# Tuning an antibody Fv against a NUDIX hydrolase

The target is a NUDIX hydrolase from Actinomycetes. The site spans several strands, a helix and nearby loops, mixing arginines and tryptophans with acidic residues.

Target sequence: MPKAAIMVVLDGLGNVLMMWRHRFIIDRWVWELPGGYVDPDEDPAITAAREVEEETGWRPRDVRPLGSFQPSVGTTDAENLLYVAMGADHIGDPVDINEAERVRWIPLASVRDRMARGEIVGAASQVALLHVLAYPPT

Starting Fv: VH: QITLKESGPTLVKPTQTLTLTCTFSGFSLSNTFSRVSWIRQPPGKALEWLASIESNGGNQNNPSLKSRLTVTKDTSKNQVVLTMTNMDPVDTATYYCARVADPLISTDAFDVWGQGTLVTVSS VL: DIQMTQSPSSLSTSVGDRVTITCRASQGVYNFLAWYQQKPGKAPKLLIYAAHKRESGVASRFSGSGSGTDFTFTISSLQPEDVATYFCQQSDDFSFTFGQGTKLEIK

Computed backbone of the complex, before any changes:
């Protein structure tokens, strides 16, 4: 499986950039972090930043590695690479987003409750957000 | 300076279709997350959100009215058009268009409103 | 839909008094809560967004607090020009539900 790169974009005001997206298989609207599959010859941090800009219209600043994990280590080699950005610039409308999807800055303090409500269900999103909550970047 | 203004008929008969135009200036729907929304207020009653339209053409409609509402935009004219079918006397209200604040600034509050237009539905 | 319930529905008090209006959401809306002022015959005016942030040009006597389901709007010292109806509005679920309003009058 190709590697995936996912980014926690922080605004320095206590918020994280997320996307409200429908997932067909579970037939639910959920909050997810922006990201995508890494091109074979591309630096994954560059992939993550590009996907953020394309999906959200925000260009991340000060990108740093956050960690990695394997979502299904017993069955599939599909590494998820996690990044954090310390700020972002609004560039314009997202170019790679469905009309019904929304982009919003979500209070980081709300993330645990949103997970408990079932609004954040994706493994990469949960792992990356919990990592930032446990180990706040400086 | 950001402004919005509602225009259209002030009297509509029951069963007719209402068409209202919101003409705005000082911002654009072509290259921004900005949204324009329609909100109504029956005389002496609470505000009710009707619909919003995004810069990318996406629509959100109040679920209780969604079969009756269509919102379209003309970005070149800075206009948003609300169409509401099968009008009834209970739809008598002041109709506002408003901007949903820029995502850089707010949590989807309505920061600039038009003056409103009263639409009376009666035979 | 998330229902917003305001209390009280009307309030009559004196110039200089502290005014408190509450708004309760039927489910948590975090800080996705705004307060508006509406004078008779006029469009609403945004006063507070993100539960506690004052909109530009809004007097410092107006404030908001709370999170989750319970929110409070306060006028620290009522002025004659503050006679209006006040509304809360939630935006967490993208459906923009308003409270029924609180009519504020001066004795």
């Amino acid at each position: 499986m190709p590697k995936a790169a996912i980014m926690v974009v922080l605004d320095g005001l206590g918020n994280v950039l997320m996307m409200w997206r429908h997932r067909f298989i579970i037939d639910r609207w959920v909050w997810e972090l922006p990201g995508g599959y890494v091109d074979p010859d591309e630096d994954p941090a560059i992939t993550a930043a590009r996907e953020v800009e394309e999906e959200t219209g925000w260009r991340p600043r000060d990108v740093r590695p956050l960690g990695s994990f394997q979502p299904s280590v017993g069955t599939t080699d599909a590494e998820n690479l996690l990044y954090v950005a310390m700020g972002a610039d609004h560039i314009g409308d997202p170019v790679d987003i469905n009309e019904a999807e929304r982009v919003r800055w979500i209070p980081l303090a709300s993330v645990r409750d949103r997970m408990a409500r079932g609004e954040i269900v994706g493994a990469a999103s949960q792992v990356a957000l919990l990592h930032v909550l446990a180990y706040p970047p400086t | 300076q950001i402004t919005l203004k509602e225009s259209g008929p002030t009297l509509v008969k029951p069963t007719q279709t209402l068409t209202l135009t919101c003409t705005f200036s000082g911002f654009s729907l072509s290259n921004t997350f900005s949204r324009v929304s329609w909100i109504r207020q029956p005389p002496g009653k609470a505000l009710e959100w009707l619909a919003s339209i995004e810069s990318n053409g996406g629509n959100q409609n109040n679920p209780s009215l969604k079969s009756r509402l269509t919102v379209t935009k003309d970005t070149s004219k800075n206009q948003v058009v609300l169409t509401m079918t099968n009008m009834d006397p209970v739809d008598t209200a002041t109709y506002y268009c408003a901007r949903v604040a820029d995502p850089l600034i707010s949590t989807d509050a309505f920061d600039v409103w038009g003056q409103g237009t009263l639409v009376t539905v009666s035979s | 839909d998330i229902q917003m319930t305001q209390s009280p529905s009307s309030l009559s008090t004196s110039v200089g008094d502290r005014v408190t209006i509450t708004c309760r959401a039927s489910q948590g809306v975090y800080n996705f809560l705004a307060w508006y002022q509406q004078k008779p015959g006029k469009a609403p005016k945004l006063l507070i967004y993100a539960a506690h942030k004052r909109e530009s040009g809004v007097a410092s006597r107006f404030s908001g607090s709370g999170s989750g389901t319970d929110f409070t709007f306060t006028i620290s010292s009522l002025q004659p020009e503050d006679v209006a109806t006040y509304f809360c509005q939630q935006s967490d679920d993208f459906s923009f539900t308003f409270g029924q309003g609180t009519k504020l009058e001066i004795k």

All structures and changes in binding here come from computation, not measurement. Numbering is sequential along each chain rather than by an antibody scheme. Binder residues are marked heavy or light, and unmarked residues belong to the target.

## Heavy CDR1 and the Asp93 loop

The first mutant changes heavy threonine 32 to serine and heavy asparagine 56 to aspartate. The threonine hydrogen-bonds to Asp93 through its backbone, while the asparagine grazes Ile97, Asn98 and Glu99. The pair scores below the start, which remains the current lead. No reliable pose emerges, so repulsion between the new aspartate and this acidic region is only a guess.

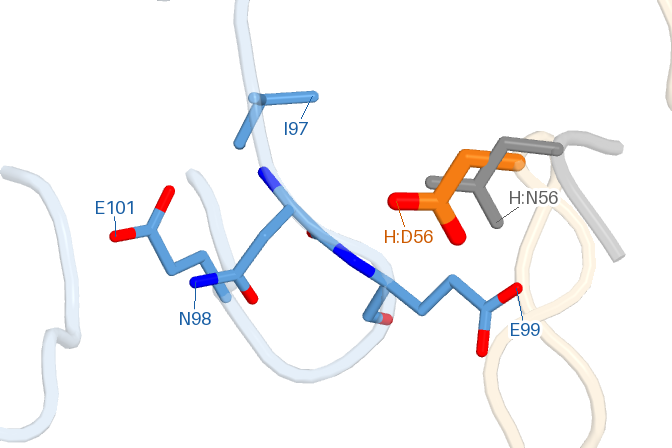
Heavy asparagine 56 to aspartate near Ile97, Asn98 and Glu99, with the old side chain gray, the new one orange and target residues blue. Only one of the repeated predictions is pictured each time, with dashes for its possible hydrogen bonds; the description keeps to bonds found in a majority of the models.

Next, heavy phenylalanine 33 goes to glycine and light lysine 53 to threonine. The phenylalanine lies against Thr56, His90, Pro94 and Val103, its backbone bonding to Asp93; the lysine has no consistent partner. The predicted gain is large, and this becomes the current lead. Glycine keeps the backbone bond, while heavy Asn31 gains packing against Gly92 and hydrogen bonds with Asp93. Light Thr53 remains unengaged. Removing the ring may let the loop settle closer, though neither substitution is tested alone.

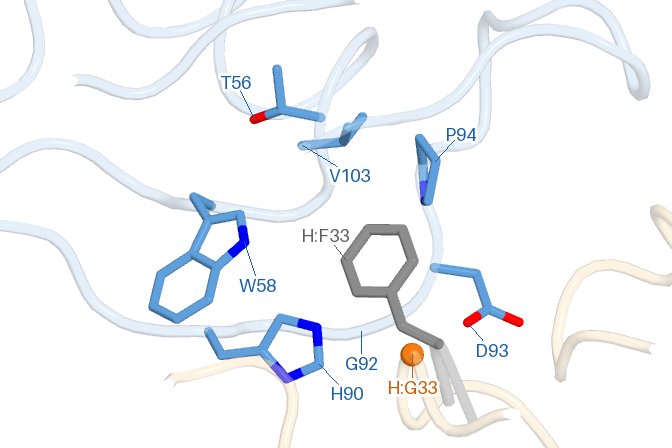
Heavy phenylalanine 33 to glycine among Thr56, His90, Asp93, Pro94 and Val103.

## The tryptophans and arginines

Heavy serine 30 to threonine, heavy asparagine 59 to aspartate and light phenylalanine 94 to valine come together. The serine and asparagine only brush Asp93 and Arg102 respectively, while the phenylalanine nestles among Trp20, Trp31, Arg102 and Arg104. The mutant comes out far behind in the prediction, without a dependable pose. Valine is plausibly too small for that pocket, but the other substitutions may contribute.

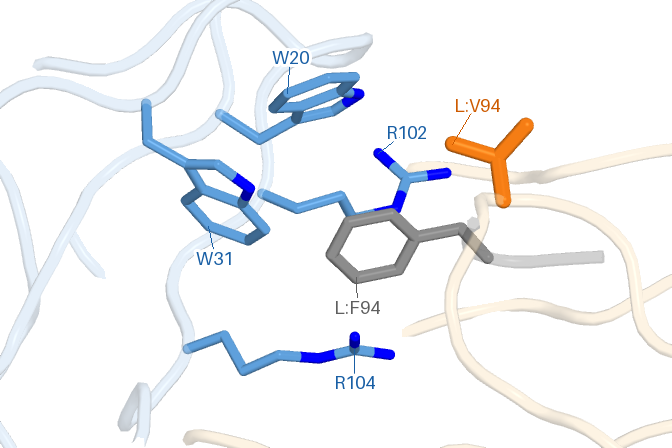
Light phenylalanine 94 to valine, overlaid on the earlier pose, with Trp20, Trp31, Arg102 and Arg104.

Heavy proline 103 to tryptophan replaces a residue in faint contact with Trp58 and Trp105. It is predicted to be very harmful, and the binder's placement becomes uncertain. CDR3 may need proline's rigidity or lack room for an indole.

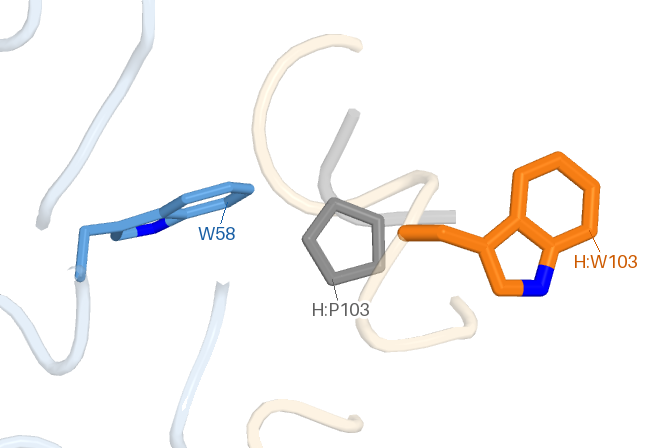
Heavy proline 103 to tryptophan beside Trp58.

Light phenylalanine 32 to tryptophan enlarges a ring resting on Arg104 and Pro107. This scores far below the current lead. There is no trustworthy pose to inspect, but the larger ring may crowd a snug space.

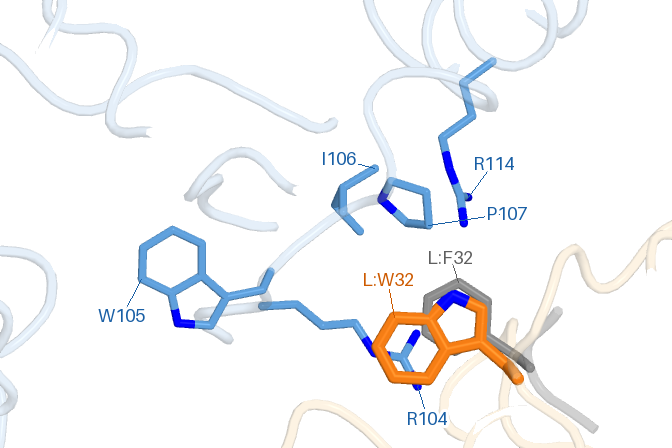
Light phenylalanine 32 to tryptophan near Arg104, Pro107 and Arg114.

Light aspartate 92 to glutamate lengthens an acid that sits near Glu119, pairs with Arg114 and Arg117, and bonds to Arg104 through its backbone. It outperforms the current lead in silico and takes its place. Glutamate stays near Glu119 and keeps the Arg104 and Arg114 interactions. The Arg117 bridge disappears, as does light Gly28's bond to that arginine. Extra reach might improve the remaining bridge, but the contacts do not explain the gain.

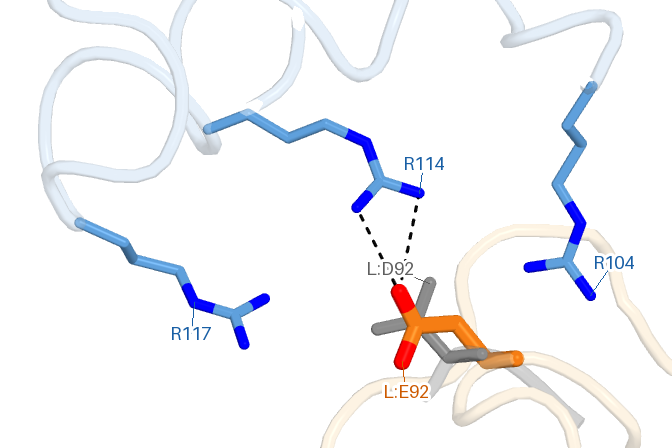
Light aspartate 92 to glutamate with Arg104, Arg114 and Arg117.

## The heavy loops around Arg102 and Asp93

Heavy threonine 32 to proline is paired with heavy glutamine 60 to aspartate. The threonine's backbone bonds to Asp93, and the glutamine skims Arg102. A large predicted loss follows. The aspartate forms a salt bridge with Arg102, but proline merely leans on Gly92 and Asp93, and heavy Asn31 and heavy Asn56 lose bonds to Asp93. Proline has no backbone NH to donate, which probably matters here.

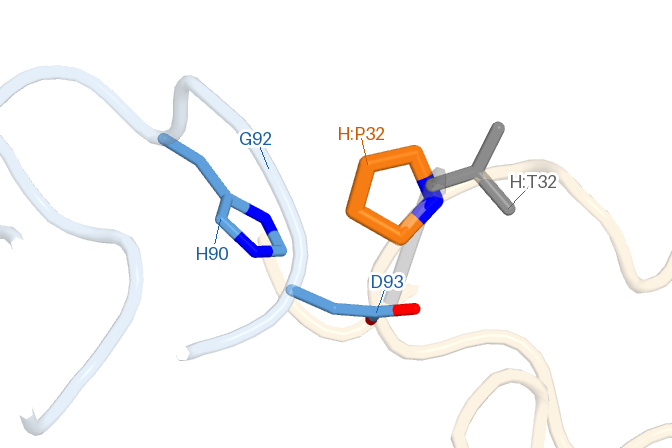
Heavy threonine 32 to proline beside His90, Gly92 and Asp93.

Another mutant combines heavy glycine 58 to lysine, heavy isoleucine 105 to asparagine and heavy aspartate 108 to glutamate. Of the originals, only the aspartate has a steady contact, a salt bridge to Arg104. The combination underperforms in silico. Lysine reaches Glu101 and glutamate bridges both Arg102 and Arg104, yet heavy residues 31, 32 and 56 lose bonds to Asp93. The new charge pairs apparently cannot compensate.

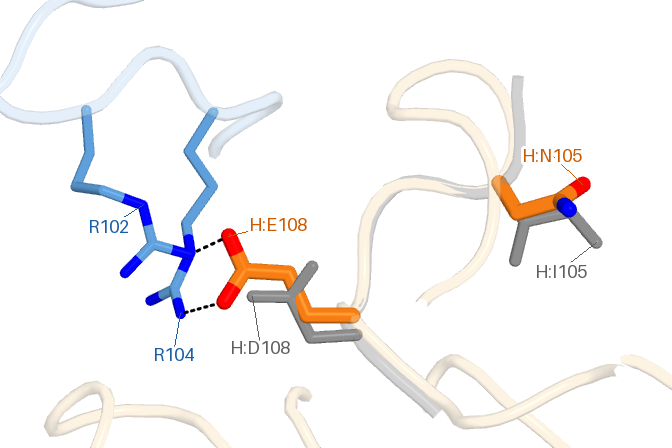
Heavy aspartate 108 to glutamate and heavy isoleucine 105 to asparagine, with Arg102 and Arg104.

Heavy isoleucine 105 to asparagine is then tried alone, at a position with no lasting target contact. It scores below the current lead. Asparagine finds no partner either, heavy Asn31 and heavy Asn56 lose bonds to Asp93, and heavy Arg35 approaches the like-charged Arg102. The effect seems indirect, perhaps through loop shape.

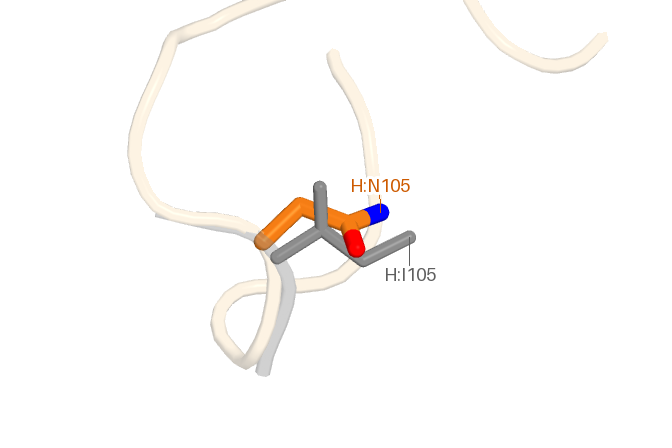
Heavy isoleucine 105 to asparagine, with no target residue near enough to draw.

Next come heavy asparagine 59 to glutamate, heavy proline 103 to methionine and light serine 91 to glutamine. The asparagine brushes Arg102, the proline grazes Trp58, His90 and Trp105, and the serine's backbone bonds to Arg104. The prediction puts this mutant far behind. Glutamine preserves that bond, but glutamate only skims Glu99, methionine has no steady contact, and bonds to Asp93 are lost. Proline's removal is again a suspect, though not isolated here.

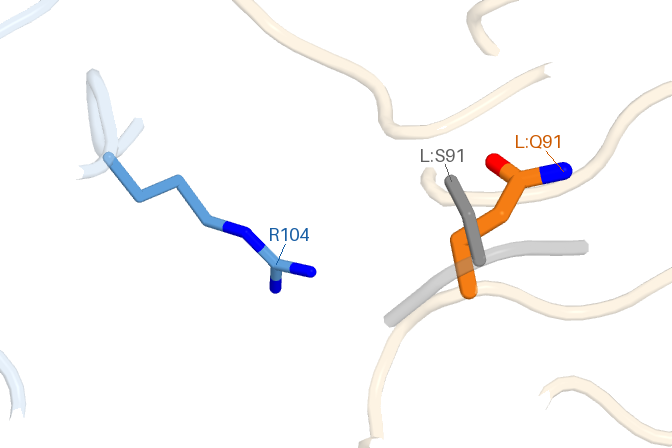
Light serine 91 to glutamine beside Arg104.

Heavy serine 106 to tyrosine puts a ring where a small side chain meets Trp105. The result is a predicted loss. Tyrosine retains that contact and hydrogen-bonds to Asp11, but heavy Asn31 and heavy Asn56 give up bonds to Asp93. The rigid ring may nudge the heavy chain out of position.

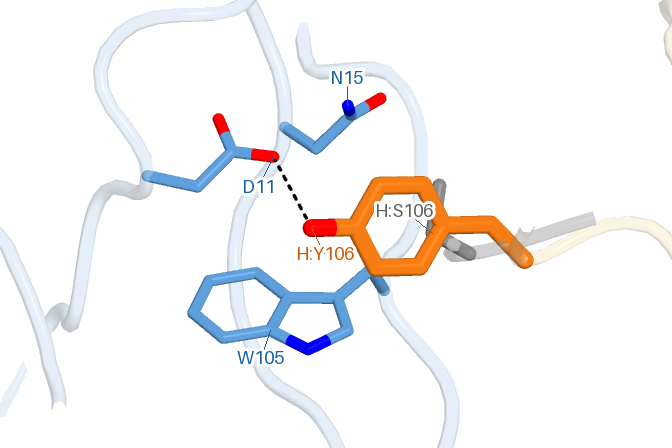
Heavy serine 106 to tyrosine with Asp11, Asn15 and Trp105.

Heavy glutamine 60 to aspartate now appears by itself, replacing a glancing contact with Arg102. It is predicted to be harmful, though less so than when paired with heavy Pro32. The Arg102 salt bridge forms, while heavy Asn31 and heavy Asn56 again lose bonds to Asp93. Burying charges costs solvation energy, so the bridge may offer little in return.

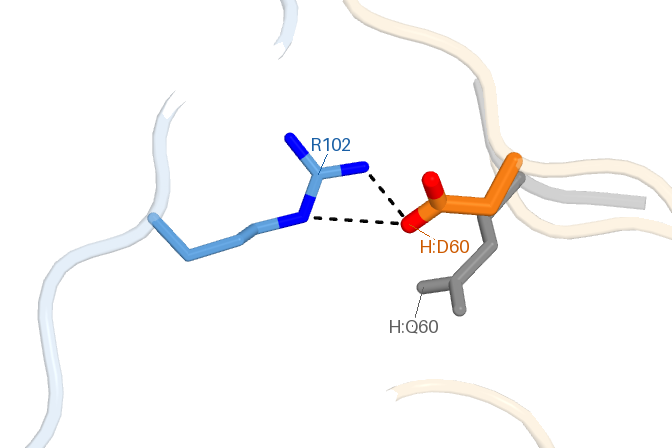
Heavy glutamine 60 to aspartate beside Arg102.

Heavy threonine 32 to histidine and heavy serine 55 to tyrosine each replace a hydrogen-bonding partner of Asp93. Together they come out behind in the prediction. Histidine lies against His90, Gly92 and Asp93, and tyrosine against Asp93 and Pro94. Both original bonds vanish along with neighbouring ones, suggesting that packing is a poor replacement for donors around this carboxylate.

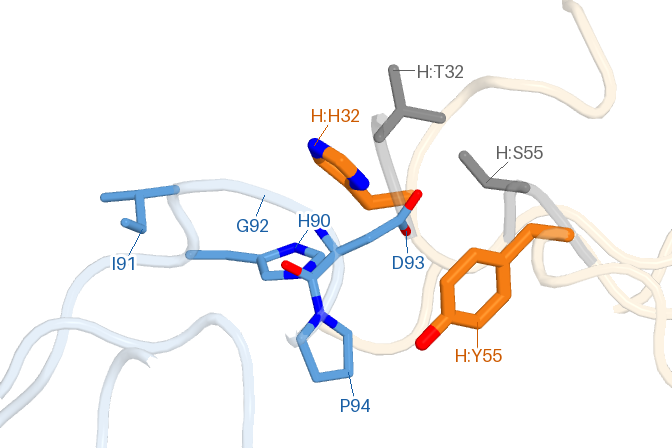
Heavy threonine 32 to histidine and heavy serine 55 to tyrosine along His90 to Pro94.

Heavy asparagine 31 to threonine joins heavy glutamine 60 to aspartate and heavy serine 106 to glycine. The asparagine contacts Gly92 and bonds to Asp93's backbone, the glutamine brushes Arg102, and the serine meets Trp105. This mutant underperforms badly in silico. The Arg102 bridge returns, but threonine hardly reaches Asp93 and glycine only grazes Arg104 and Trp105. Loosening both patches probably adds to the aspartate's cost.

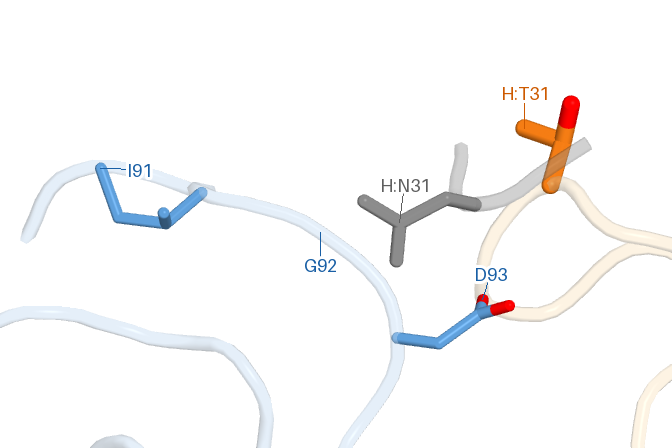
Heavy asparagine 31 to threonine near Ile91, Gly92 and Asp93.

## Heavy CDR3 against Trp58 and Trp105

Heavy asparagine 59 to aspartate joins heavy leucine 104 to asparagine and heavy serine 106 to glutamine. The old asparagine brushes Arg102, the leucine rests on Trp58, and the serine on Trp105. The mutant scores above the current lead and replaces it. Glutamine packs against both Asp11 and Trp105, while aspartate still only brushes Arg102 and the new asparagine grazes Trp58 and His90. Unlike tyrosine, flexible glutamine may reach Asp11 without disturbing the Asp93 bonds, although the credit cannot be assigned to one substitution.

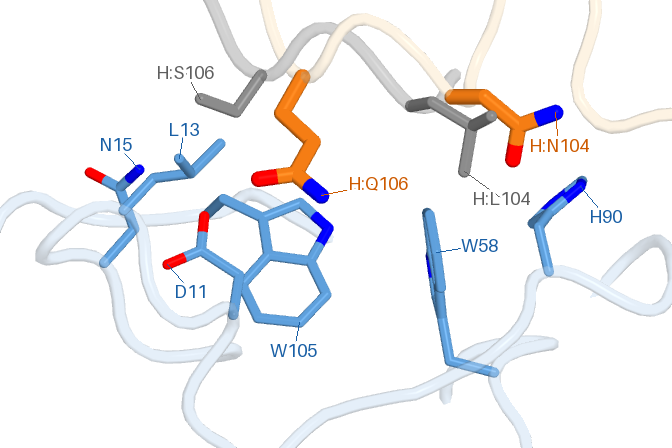
Heavy serine 106 to glutamine and heavy leucine 104 to asparagine, with Asp11, Trp58, His90 and Trp105.

From there, heavy aspartate 59 goes to lysine, heavy isoleucine 105 to asparagine and heavy glutamine 106 to tyrosine. The aspartate skims Arg102, the isoleucine has no steady partner, and the glutamine touches Asp11 and Trp105. The predicted loss is large. Asparagine now hydrogen-bonds with Trp58, Val103 and Trp105, and tyrosine with Asp11, while lysine is unengaged. However, heavy Asn31 and heavy Ser55 lose their bonds to Asp93, and heavy Arg35 presses against Arg102, which may outweigh the additions.

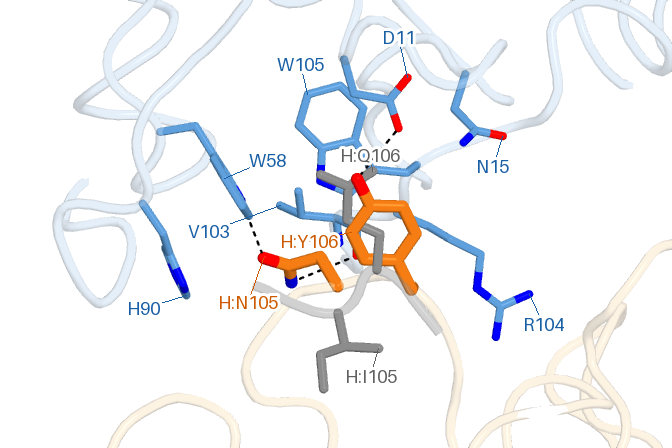
Heavy glutamine 106 to tyrosine and heavy isoleucine 105 to asparagine, with Asp11, Trp58, Val103 and Trp105.

## The whole interface

The best design carries heavy Gly33, Asp59, Asn104 and Gln106, plus light Thr53 and Glu92. It comes out far ahead of the start in the prediction.

Final Fv: VH: QITLKESGPTLVKPTQTLTLTCTFSGFSLSNTGSRVSWIRQPPGKALEWLASIESNGGDQNNPSLKSRLTVTKDTSKNQVVLTMTNMDPVDTATYYCARVADPNIQTDAFDVWGQGTLVTVSS VL: DIQMTQSPSSLSTSVGDRVTITCRASQGVYNFLAWYQQKPGKAPKLLIYAAHTRESGVASRFSGSGSGTDFTFTISSLQPEDVATYFCQQSEDFSFTFGQGTKLEIK

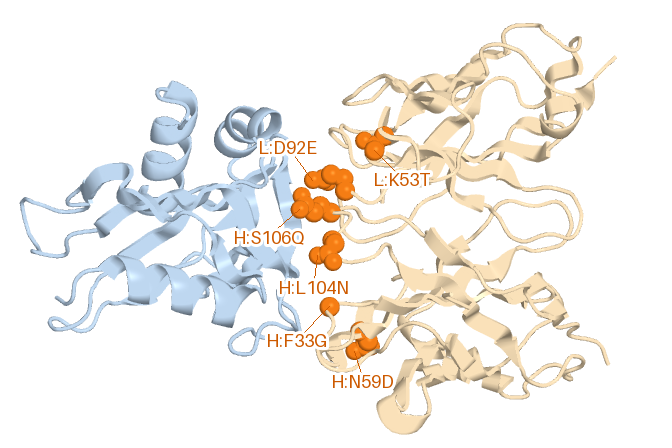
The final complex, with the target pale blue, the binder pale orange and side chains that differ from the start as orange spheres.

The predictions favor a close hydrogen-bond network around Asp93, built from heavy Asn31, Thr32, Gly33, Ser55 and Asn56, largely through their backbones. Compact residues suit this patch. In heavy CDR3, they favor proline at 103 and isoleucine at 105, with flexible glutamine a plausible choice at 106.

The target's arginines are met by acids: heavy Glu54 at Arg102, heavy Asp108 at Arg104 and light Glu92 at Arg114. Aromatics supply much of the modelled packing, with light Tyr30 along the helix, light Phe32 on Arg104 and Pro107, and light Phe94 against Trp20 and Trp31.

The predictions disfavor tryptophan at light 32 or heavy 103, tyrosine at heavy 106, aspartate at heavy 60, and probably a small residue at light 94. Above all, they disfavor new salt bridges or packing that come at the expense of the hydrogen bonds to Asp93.